Substitutions in a minibinder against a bacterial PIN domain protein

The target was a bacterial PIN domain-containing protein: MKLTLYLETSVVGAYLDNDDPFRRDLTLRWWEYDLGEYQPFVSPLVYHELEQLAEPYRSAYLNLIRPLPQLPLRDEATMLAAGYVGSGIFQRRFLADAFHVALASVHNIDFFVTWNFGHIASIHRQARVRRFNLISGFPCPIIVTPEFLVMTGI

The starting design was a 73-residue minibinder: MDEDREDREEREDDDEFLEQVRVLLEVLAGLDVELAFPFIKLIKNLASTPAARRRFADIVLEVFEEERERARR

The predicted pose of the binder on its target:
Amino acid sequence: MKLTLYLETSVVGAYLDNDDPFRRDLTLRWWEYDLGEYQPFVSPLVYHELEQLAEPYRSAYLNLIRPLPQLPLRDEATMLAAGYVGSGIFQRRFLADAFHVALASVHNIDFFVTWNFGHIASIHRQARVRRFNLISGFPCPIIVTPEFLVMTGI
Amino acid sequence: MDEDREDREEREDDDEFLEQVRVLLEVLAGLDVELAFPFIKLIKNLASTPAARRRFADIVLEVFEEERERARR
């Protein structure tokens, strides 16, 4: 039985990001060689965020994720995201990030995969999300980068 | 008292927040308008100033008008 992943938009965006070649190359290698060991998901929010990009990147990224199943949006994710912001776990300006985390949580995702985690979701914030989910009756993903998965072989 | 700096920072924080609101509302309403209603009710309380609340309402109206336009096609 494969572990489940949620691919947050920054992971998809790194695949062709020539402005960050080290991140791009690591992401591309992980995607091509390691992703098949997991059950990956995206969401309508990931699609929407990629749809804002200019061509030719918009079409390329949408084609890249087209084979991946999407987590359906749910009211519980809205409730959790609002709770994360209302309790101060996430600042209001990061509501979309809070929504990504909430969506993965309500769908019982094993790993939330992102490149932007260190800037937005500190170890302290991760602990607060986990505690908030527990009190609210939801599971909590482990938030990681592609680099962490490569380095650890999990 | 540095009220001008604090007011500017609050407006900038409101601007960033409301951009996130627009993004999420577009996604929710575009898929299923029933998903948008709980979002609106829960998230409006995060608008911290009367000006932000008015702008929040404007965003809601704009997004729903765009959805109505799309549905007519």
């Amino acid at each position: 039985m494969k572990l489940t992943l949620y691919l947050e938009t920054s992971v998809v965006g790194a695949y062709l990001d020539n402005d960050d070649p080290f991140r791009r190359d690591l992401t591309l290698r992980w995607w091509e060689y390691d992703l098949g060991e997991y059950q990956p998901f995206v969401s309508p929010l990931v699609y929407h965020e990629l749809e804002q990009l200019a061509e030719p990147y918009r079409s390329a990224y949408l084609n890249l994720i087209r084979p991946l199943p999407q987590l359906p949006l749910r009211d519980e994710a809205t409730m959790l995201a609002a709770g994360y912001v209302g309790s101060g776990i996430f600042q209001r300006r990061f509501l979309a990030d809070a929504f990504h985390v909430a969506l993965a949580s309500v769908h019982n995702i094993d790993f939330f995969v992102t490149w932007n985690f260190g800037h937005i979701a500190s170890i302290h914030r991760q602990a607060r999300v986990r505690r908030f989910n527990l009190i609210s009756g939801f599971p909590c993903p482990i938030i990681v980068t592609p680099e962490f998965l490569v380095m650890t072989g999990i | 008292m540095d009220e001008d700096r604090e007011d500017r920072e609050e407006r900038e924080d409101d601007d960033e927040f409301l951009e996130q609101v627009r993004v999420l509302l577009e996604v929710l309403a575009g898929l299923d308008v029933e998903l948008a209603f709980p979002f609106i009710k829960l998230i409006k309380n995060l608008a911290s100033t009367p000006a932000a609340r008015r702008r929040f309402a404007d965003i809601v109206l704009e997004v729903f008008e765009e959805e109505r336009e799309r549905a007519r096609r």

All structures and effects on binding described here are computed estimates, not measurements.

Trial 1 changed the binder's Q to K at position 20 and L to Y at position 24, and was predicted to weaken binding greatly. Q20 had hydrogen-bonded to the backbone of target A96, while L24 had nestled among target L45, L95, A96 and F99. The variant could not be placed reliably. Tyrosine may have crowded that hydrophobic site, or lysine may have been repelled by target R93.

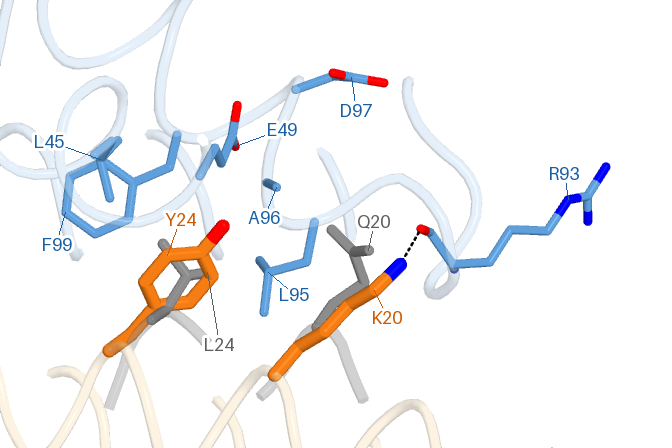
Q to K at position 20 and L to Y at 24 near target L45, R93, L95, A96 and F99, with old side chains gray, new ones orange and target residues blue. In every panel, a dashed line is a polar contact in that particular model; a bond that most other predictions lack is treated as absent in the text.

Trial 2 combined P to R at position 38 with S to E at position 48. Superior by the score, it became the running best. Proline had rested against target D75, and arginine formed a salt bridge with it, while the binder's loop residue 48 only grazed target R92 before and after. Neighboring contacts also shifted, with binder L28 and L35 reaching target T78, so the source of the gain was uncertain.

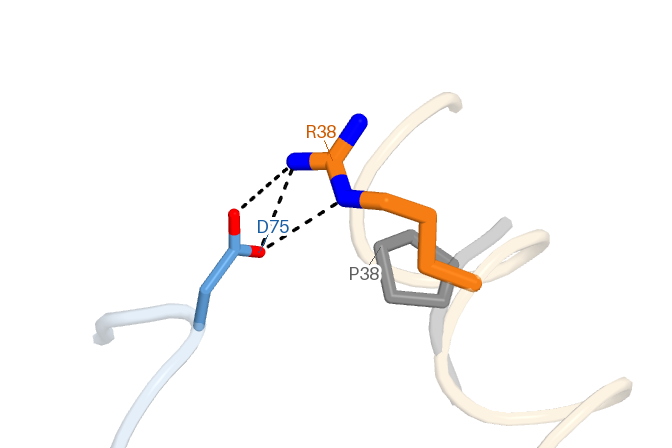
P to R at position 38 beside target D75.

In trial 3, V to L at position 23 was predicted to strengthen binding and was carried forward. From the binder's first helix, valine had reached only target H48. Leucine kept that contact and added L45 and E49, suggesting that its extra length covered more of the target helix.

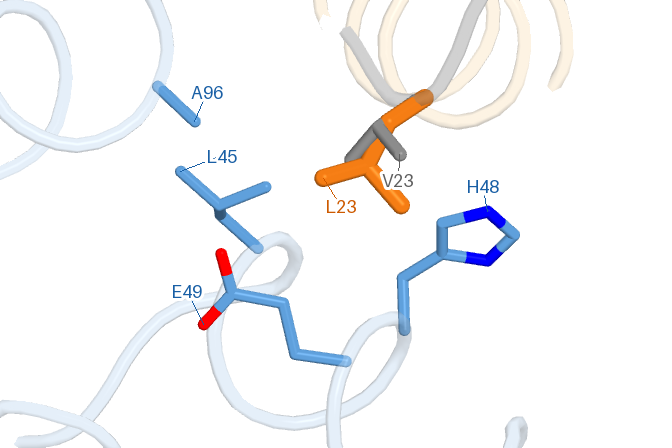
V to L at position 23 with target L45, H48 and E49.

Trial 4, F to N at position 17 with Q to M at position 20, was far inferior by the score. No dependable binding arrangement emerged. Asparagine removed the ring that had lain against target R92, and methionine lacked glutamine's amide for hydrogen bonding to the target's A96 backbone. Either loss could have mattered.

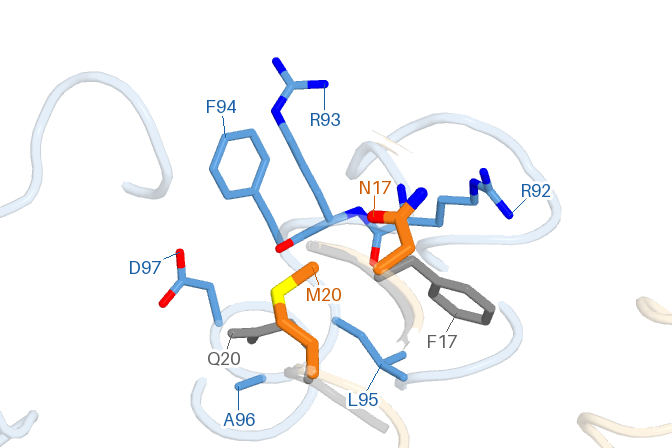
F to N at position 17 and Q to M at 20, laid onto the earlier design's pose near target R92, R93 and A96.

Trial 5 paired Q to E at position 20 with L to F at position 46, and left predicted binding about the same. Glutamate kept the hydrogen bond to target A96, added one to the L95 backbone and touched R93. In the binder's second helix, phenylalanine extended leucine's contact with target V85 to A82 and G86. The added contacts brought no net benefit, and the running best stood.

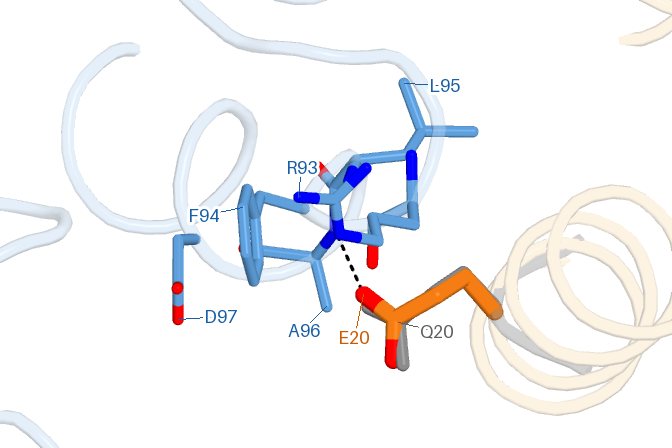
Q to E at position 20 near target R93, L95 and A96.

Trial 6 introduced F to W at position 17 and L to I at position 28, which together were predicted to weaken binding sharply. Tryptophan touched target R93 as well as R92, and isoleucine kept L73 but traded T78 for F99. Binder L35 lost target L73, and binder F39 lost target L95, so the pair may have disturbed the seating of the second helix.

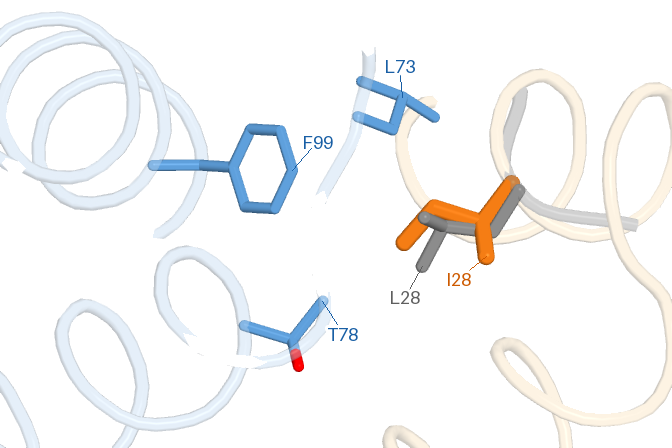
L to I at position 28 among target L73, T78 and F99.

With D to W at position 13 and D to Q at position 14, trial 7 proved far inferior by the score. D13 had formed salt bridges with target R92 and R93, and D14 with R92. Both replacements were uncharged, and the variant's position on the target became uncertain. The arginine-bearing loop probably needed acidic partners, although tryptophan's bulk could also have interfered.

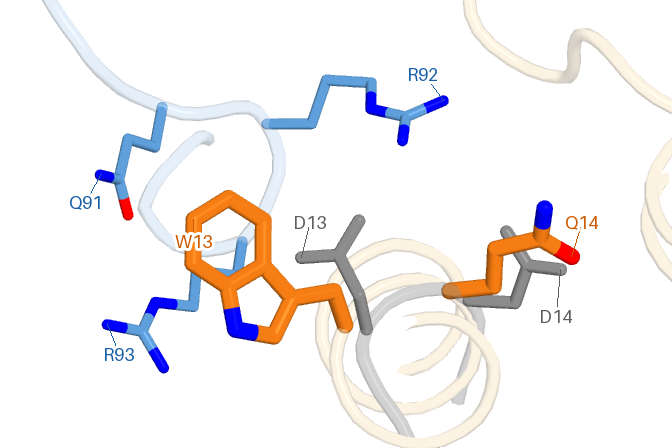
D to W at position 13 and D to Q at 14 near target R92 and R93.

Trial 8 made L to I substitutions at positions 31 and 46. These were predicted to weaken binding greatly. I31 still met target P44 and L73, while I46 retained V85 and the backbone hydrogen bond to R92 and also lay against that arginine. Isoleucine branches closer to the backbone than leucine and can fit a helix differently, but the contacts did not explain the decline.

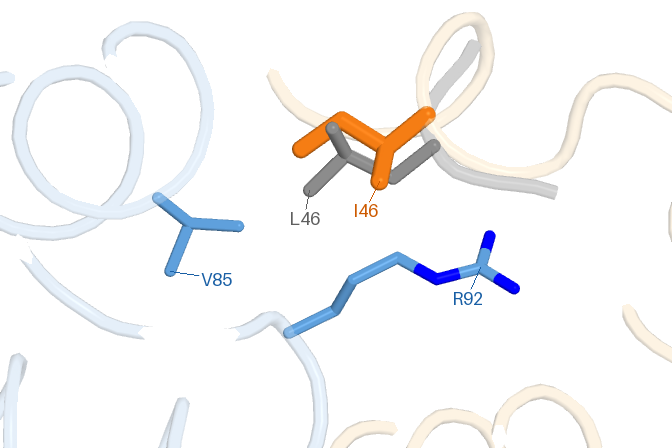
L to I at position 46 beside target V85 and R92.

In trial 9, V to D at position 27 and L to H at position 42 gave a design far inferior by the score. V27 had sat against target P44, L45 and H48, and L42 against T78, M79 and A82. The model found no convincing placement for the variant, plausibly because burying polar groups on these largely nonpolar surfaces would strip them of water without compensation.

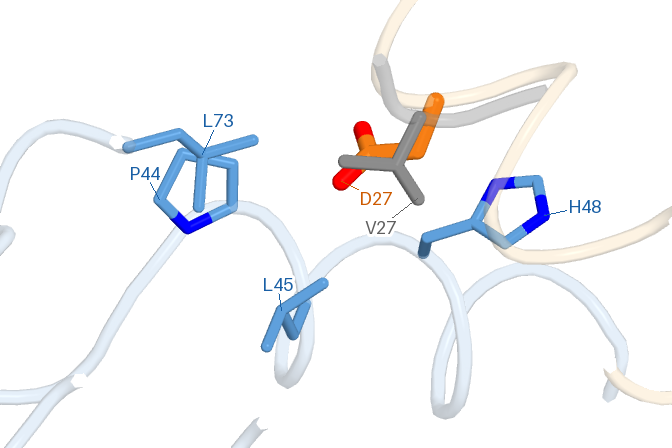
V to D at position 27 near target P44, L45 and H48.

Trial 10 changed Q to Y at position 20 and L to I at position 42. A large weakening of binding was predicted, and the docking was unreliable. Tyrosine may have been too bulky for glutamine's place by the target's A96 backbone, or isoleucine may have fitted poorly against target T78, M79 and A82.

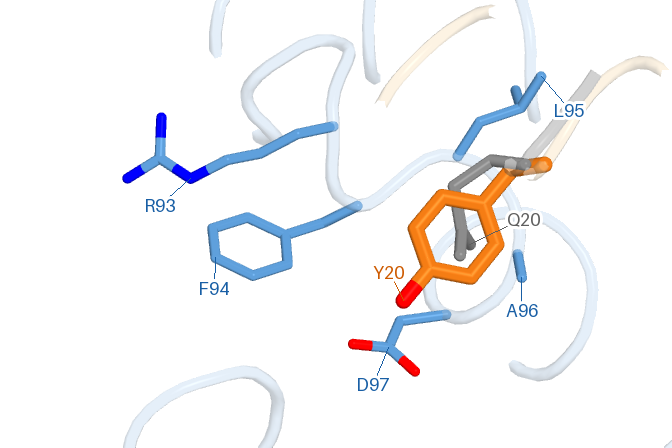
Q to Y at position 20 near target R93, L95 and A96.

Trial 11, L to Y at position 35 with L to V at position 46, was much inferior by the score. Tyrosine retained target L73 and D75 but lost R74 and T78. Valine still touched target V85 but lost the backbone hydrogen bond to R92, and binder L24 parted from target A96. Both substitutions were in the second helix, and either could have shifted it.

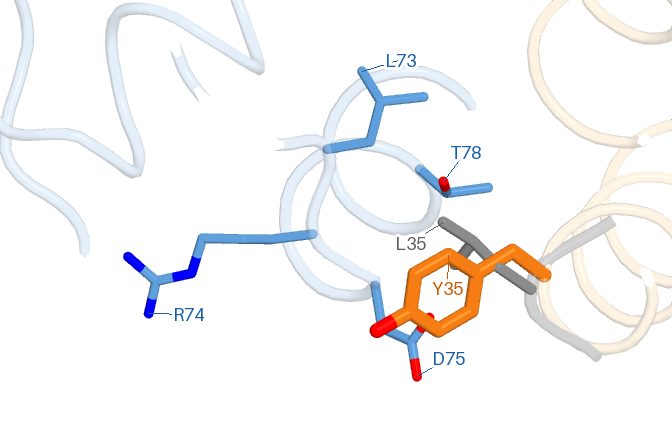
L to Y at position 35 with target L73, R74, D75 and T78.

Trial 12 combined L to I at position 31 with L to F at position 46. Predicted to strengthen binding, it became the running best. I31 kept target P44 and L73, while F46 spread across A82, V85 and G86 and preserved the backbone bond to R92. Binder V27, L28 and I43 gained target L73, F99 and L95, respectively.

This design differed from that of trial 8 only at position 46, so phenylalanine clearly outperformed isoleucine, perhaps because small alanine and glycine left room for a ring. Its advantage over leucine was less certain, since F46 alongside E20 had brought no gain in trial 5.

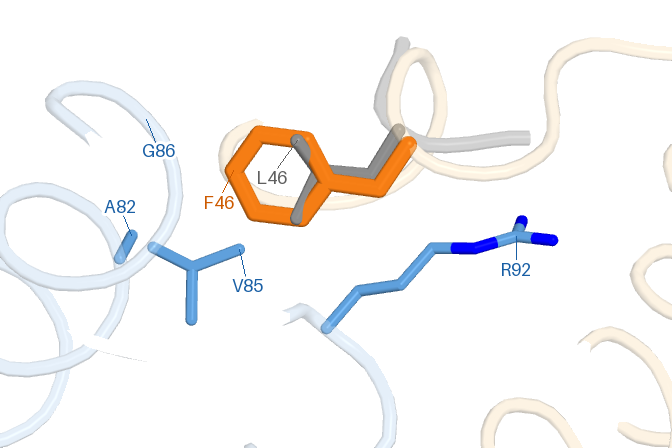
L to F at position 46 with target A82, V85, G86 and R92.

Trial 13 made F to W at position 17 alone, and was inferior by the score. The larger ring added target R93 to the existing R92 contact, but binder I43 lost target L95. Touching more of the loop evidently did not ensure a better fit.

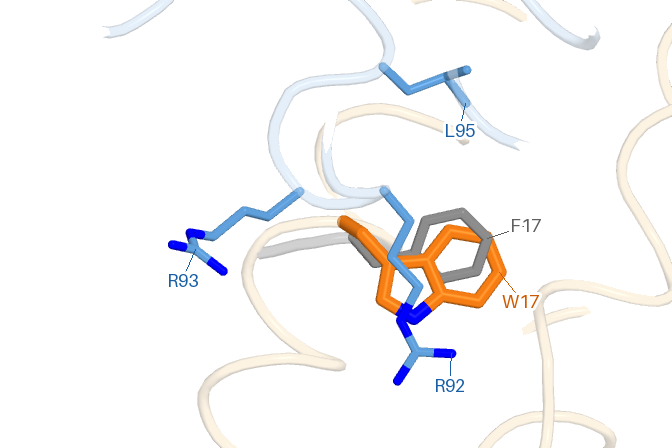
F to W at position 17 near target R92, R93 and L95.

In trial 14, R to S at position 38 made little difference to predicted binding, and arginine was retained. Serine gave up the salt bridge and scarcely reached target D75, while binder V27 and L28 lost target L73 and binder L35 lost T78. The bridge therefore seemed dispensable. The gain in trial 2 might instead have come from removing a helix-straining proline, or from E48.

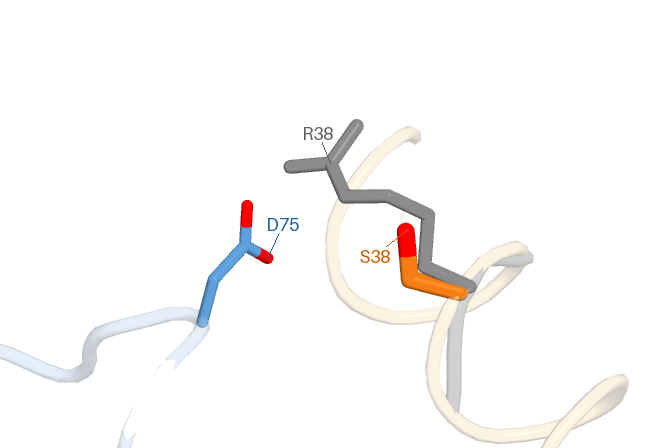
R to S at position 38 beside target D75.

F to N at position 46, in trial 15, was predicted to weaken binding severely. Asparagine kept the backbone hydrogen bond to target R92 but lost A82, V85 and G86, and binder L24, V27 and L28 also lost contacts. The backbone bond alone was apparently insufficient without a well-fitting nonpolar side chain.

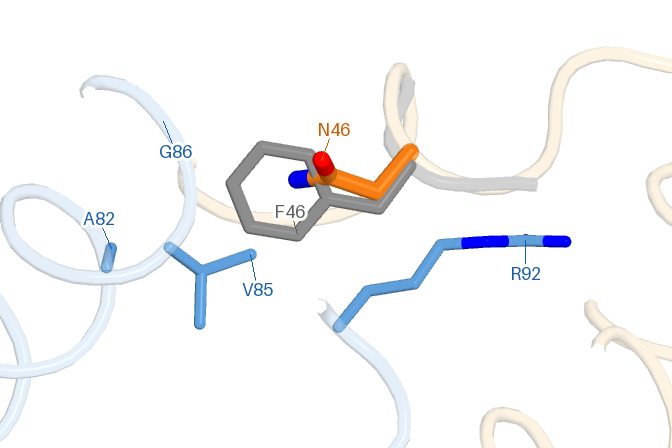
F to N at position 46 with target A82, V85, G86 and R92.

Trial 16, F to L at position 17, was inferior by the score. Leucine still touched target R92, although binder L28 lost target F99. Since larger tryptophan had also fallen short, phenylalanine probably offered a suitably sized flat face for the arginine.

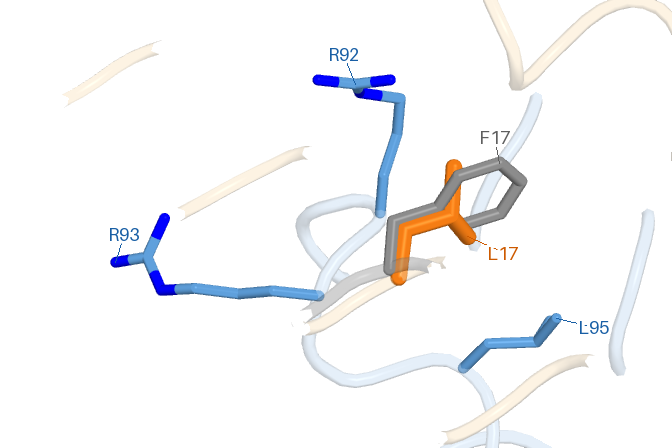
F to L at position 17 near target R92, R93 and L95.

Trial 17 substituted L to Q at position 35 and F to K at position 39, and was predicted to weaken binding greatly. L35 had covered target L73, D75 and T78, and F39 had spanned T78 and L95. With both made polar, no trustworthy complex was obtained, consistent with a need for hydrophobic packing along the second helix.

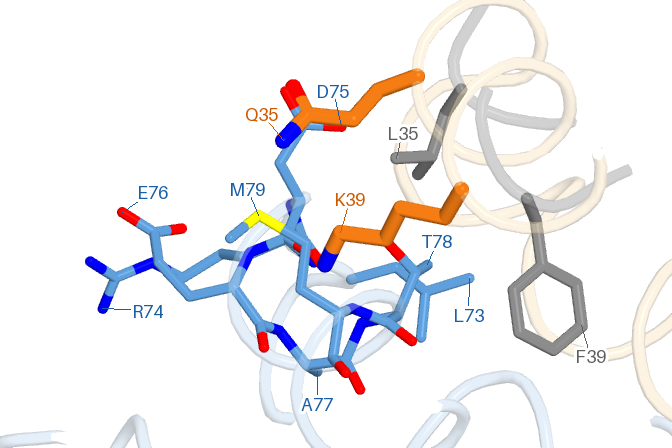
L to Q at position 35 and F to K at 39, laid onto the earlier design's pose near target L73, D75 and T78.

Trial 18 joined F to W at position 17 with L to A at position 42. The result was far inferior by the score. Tryptophan behaved as in trial 13, while alanine kept target M79 but could not reach T78 or A82. The decline exceeded that from tryptophan alone, implicating the lost leucine packing.

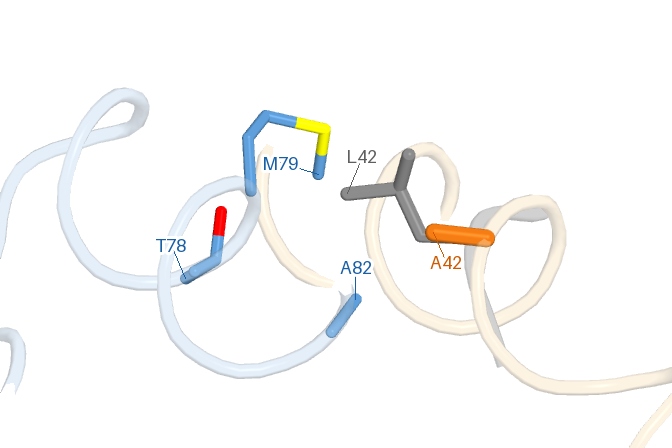
L to A at position 42 with target T78, M79 and A82.

In trial 19, I to M at position 43 left predicted binding essentially unchanged and was not adopted. Methionine kept target L95 and added A82, while binder L28 lost target T78 and F99. The flexible side chain appeared to redistribute the packing without improving it.

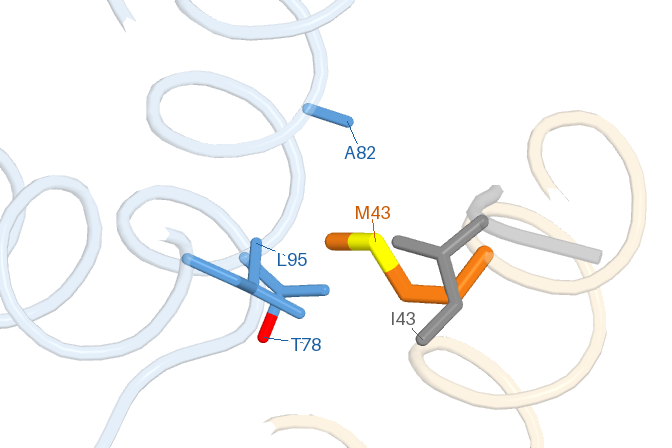
I to M at position 43 near target T78, A82 and L95.

The best design overall came from trial 12 and was far superior to the start by the score, with a confidently modelled interface. It carried V to L at position 23, L to I at 31, P to R at 38, L to F at 46 and S to E at 48.

Its sequence was: MDEDREDREEREDDDEFLEQVRLLLEVLAGIDVELAFRFIKLIKNFAETPAARRRFADIVLEVFEEERERARR

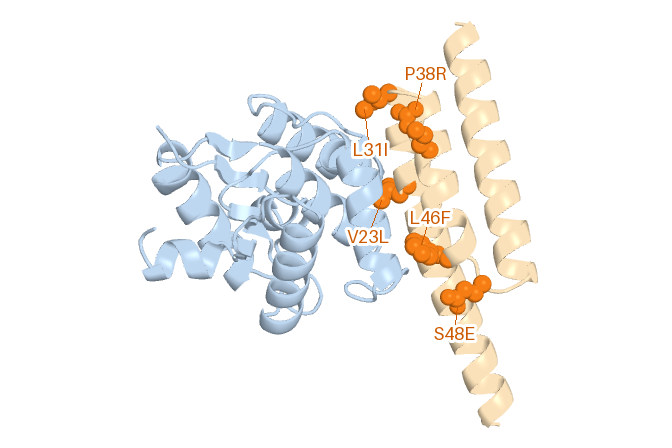
The final complex, with the target pale blue, the binder pale orange and side chains that differ from the start as orange spheres.

The predictions favored a hydrophobic face built from both binder helices. In the first, L23, L24, V27, L28 and I31 covered the target surface around P44, L45, H48, L73 and F99, with leucine preferred to valine at 23. In the second, L35, F39, L42, I43 and F46 followed the target from L73 through T78, A82 and V85 to L95. Position 42 needed more bulk than alanine, 43 accepted methionine, and 46 preferred phenylalanine to isoleucine or asparagine.

Near the target's R92 and R93, the predictions favored acidic residues at binder positions 13 and 14, phenylalanine at 17, and glutamine or possibly glutamate at 20 to hydrogen-bond with the A96 backbone. Position 38 did not require a salt bridge. The changes to avoid were polar residues in the hydrophobic face, removal of the aspartate pair, and tryptophan or leucine at 17. Tyrosine at 20, 24 or 35 also appeared only in much poorer designs, although always with a second substitution that could have shared the blame.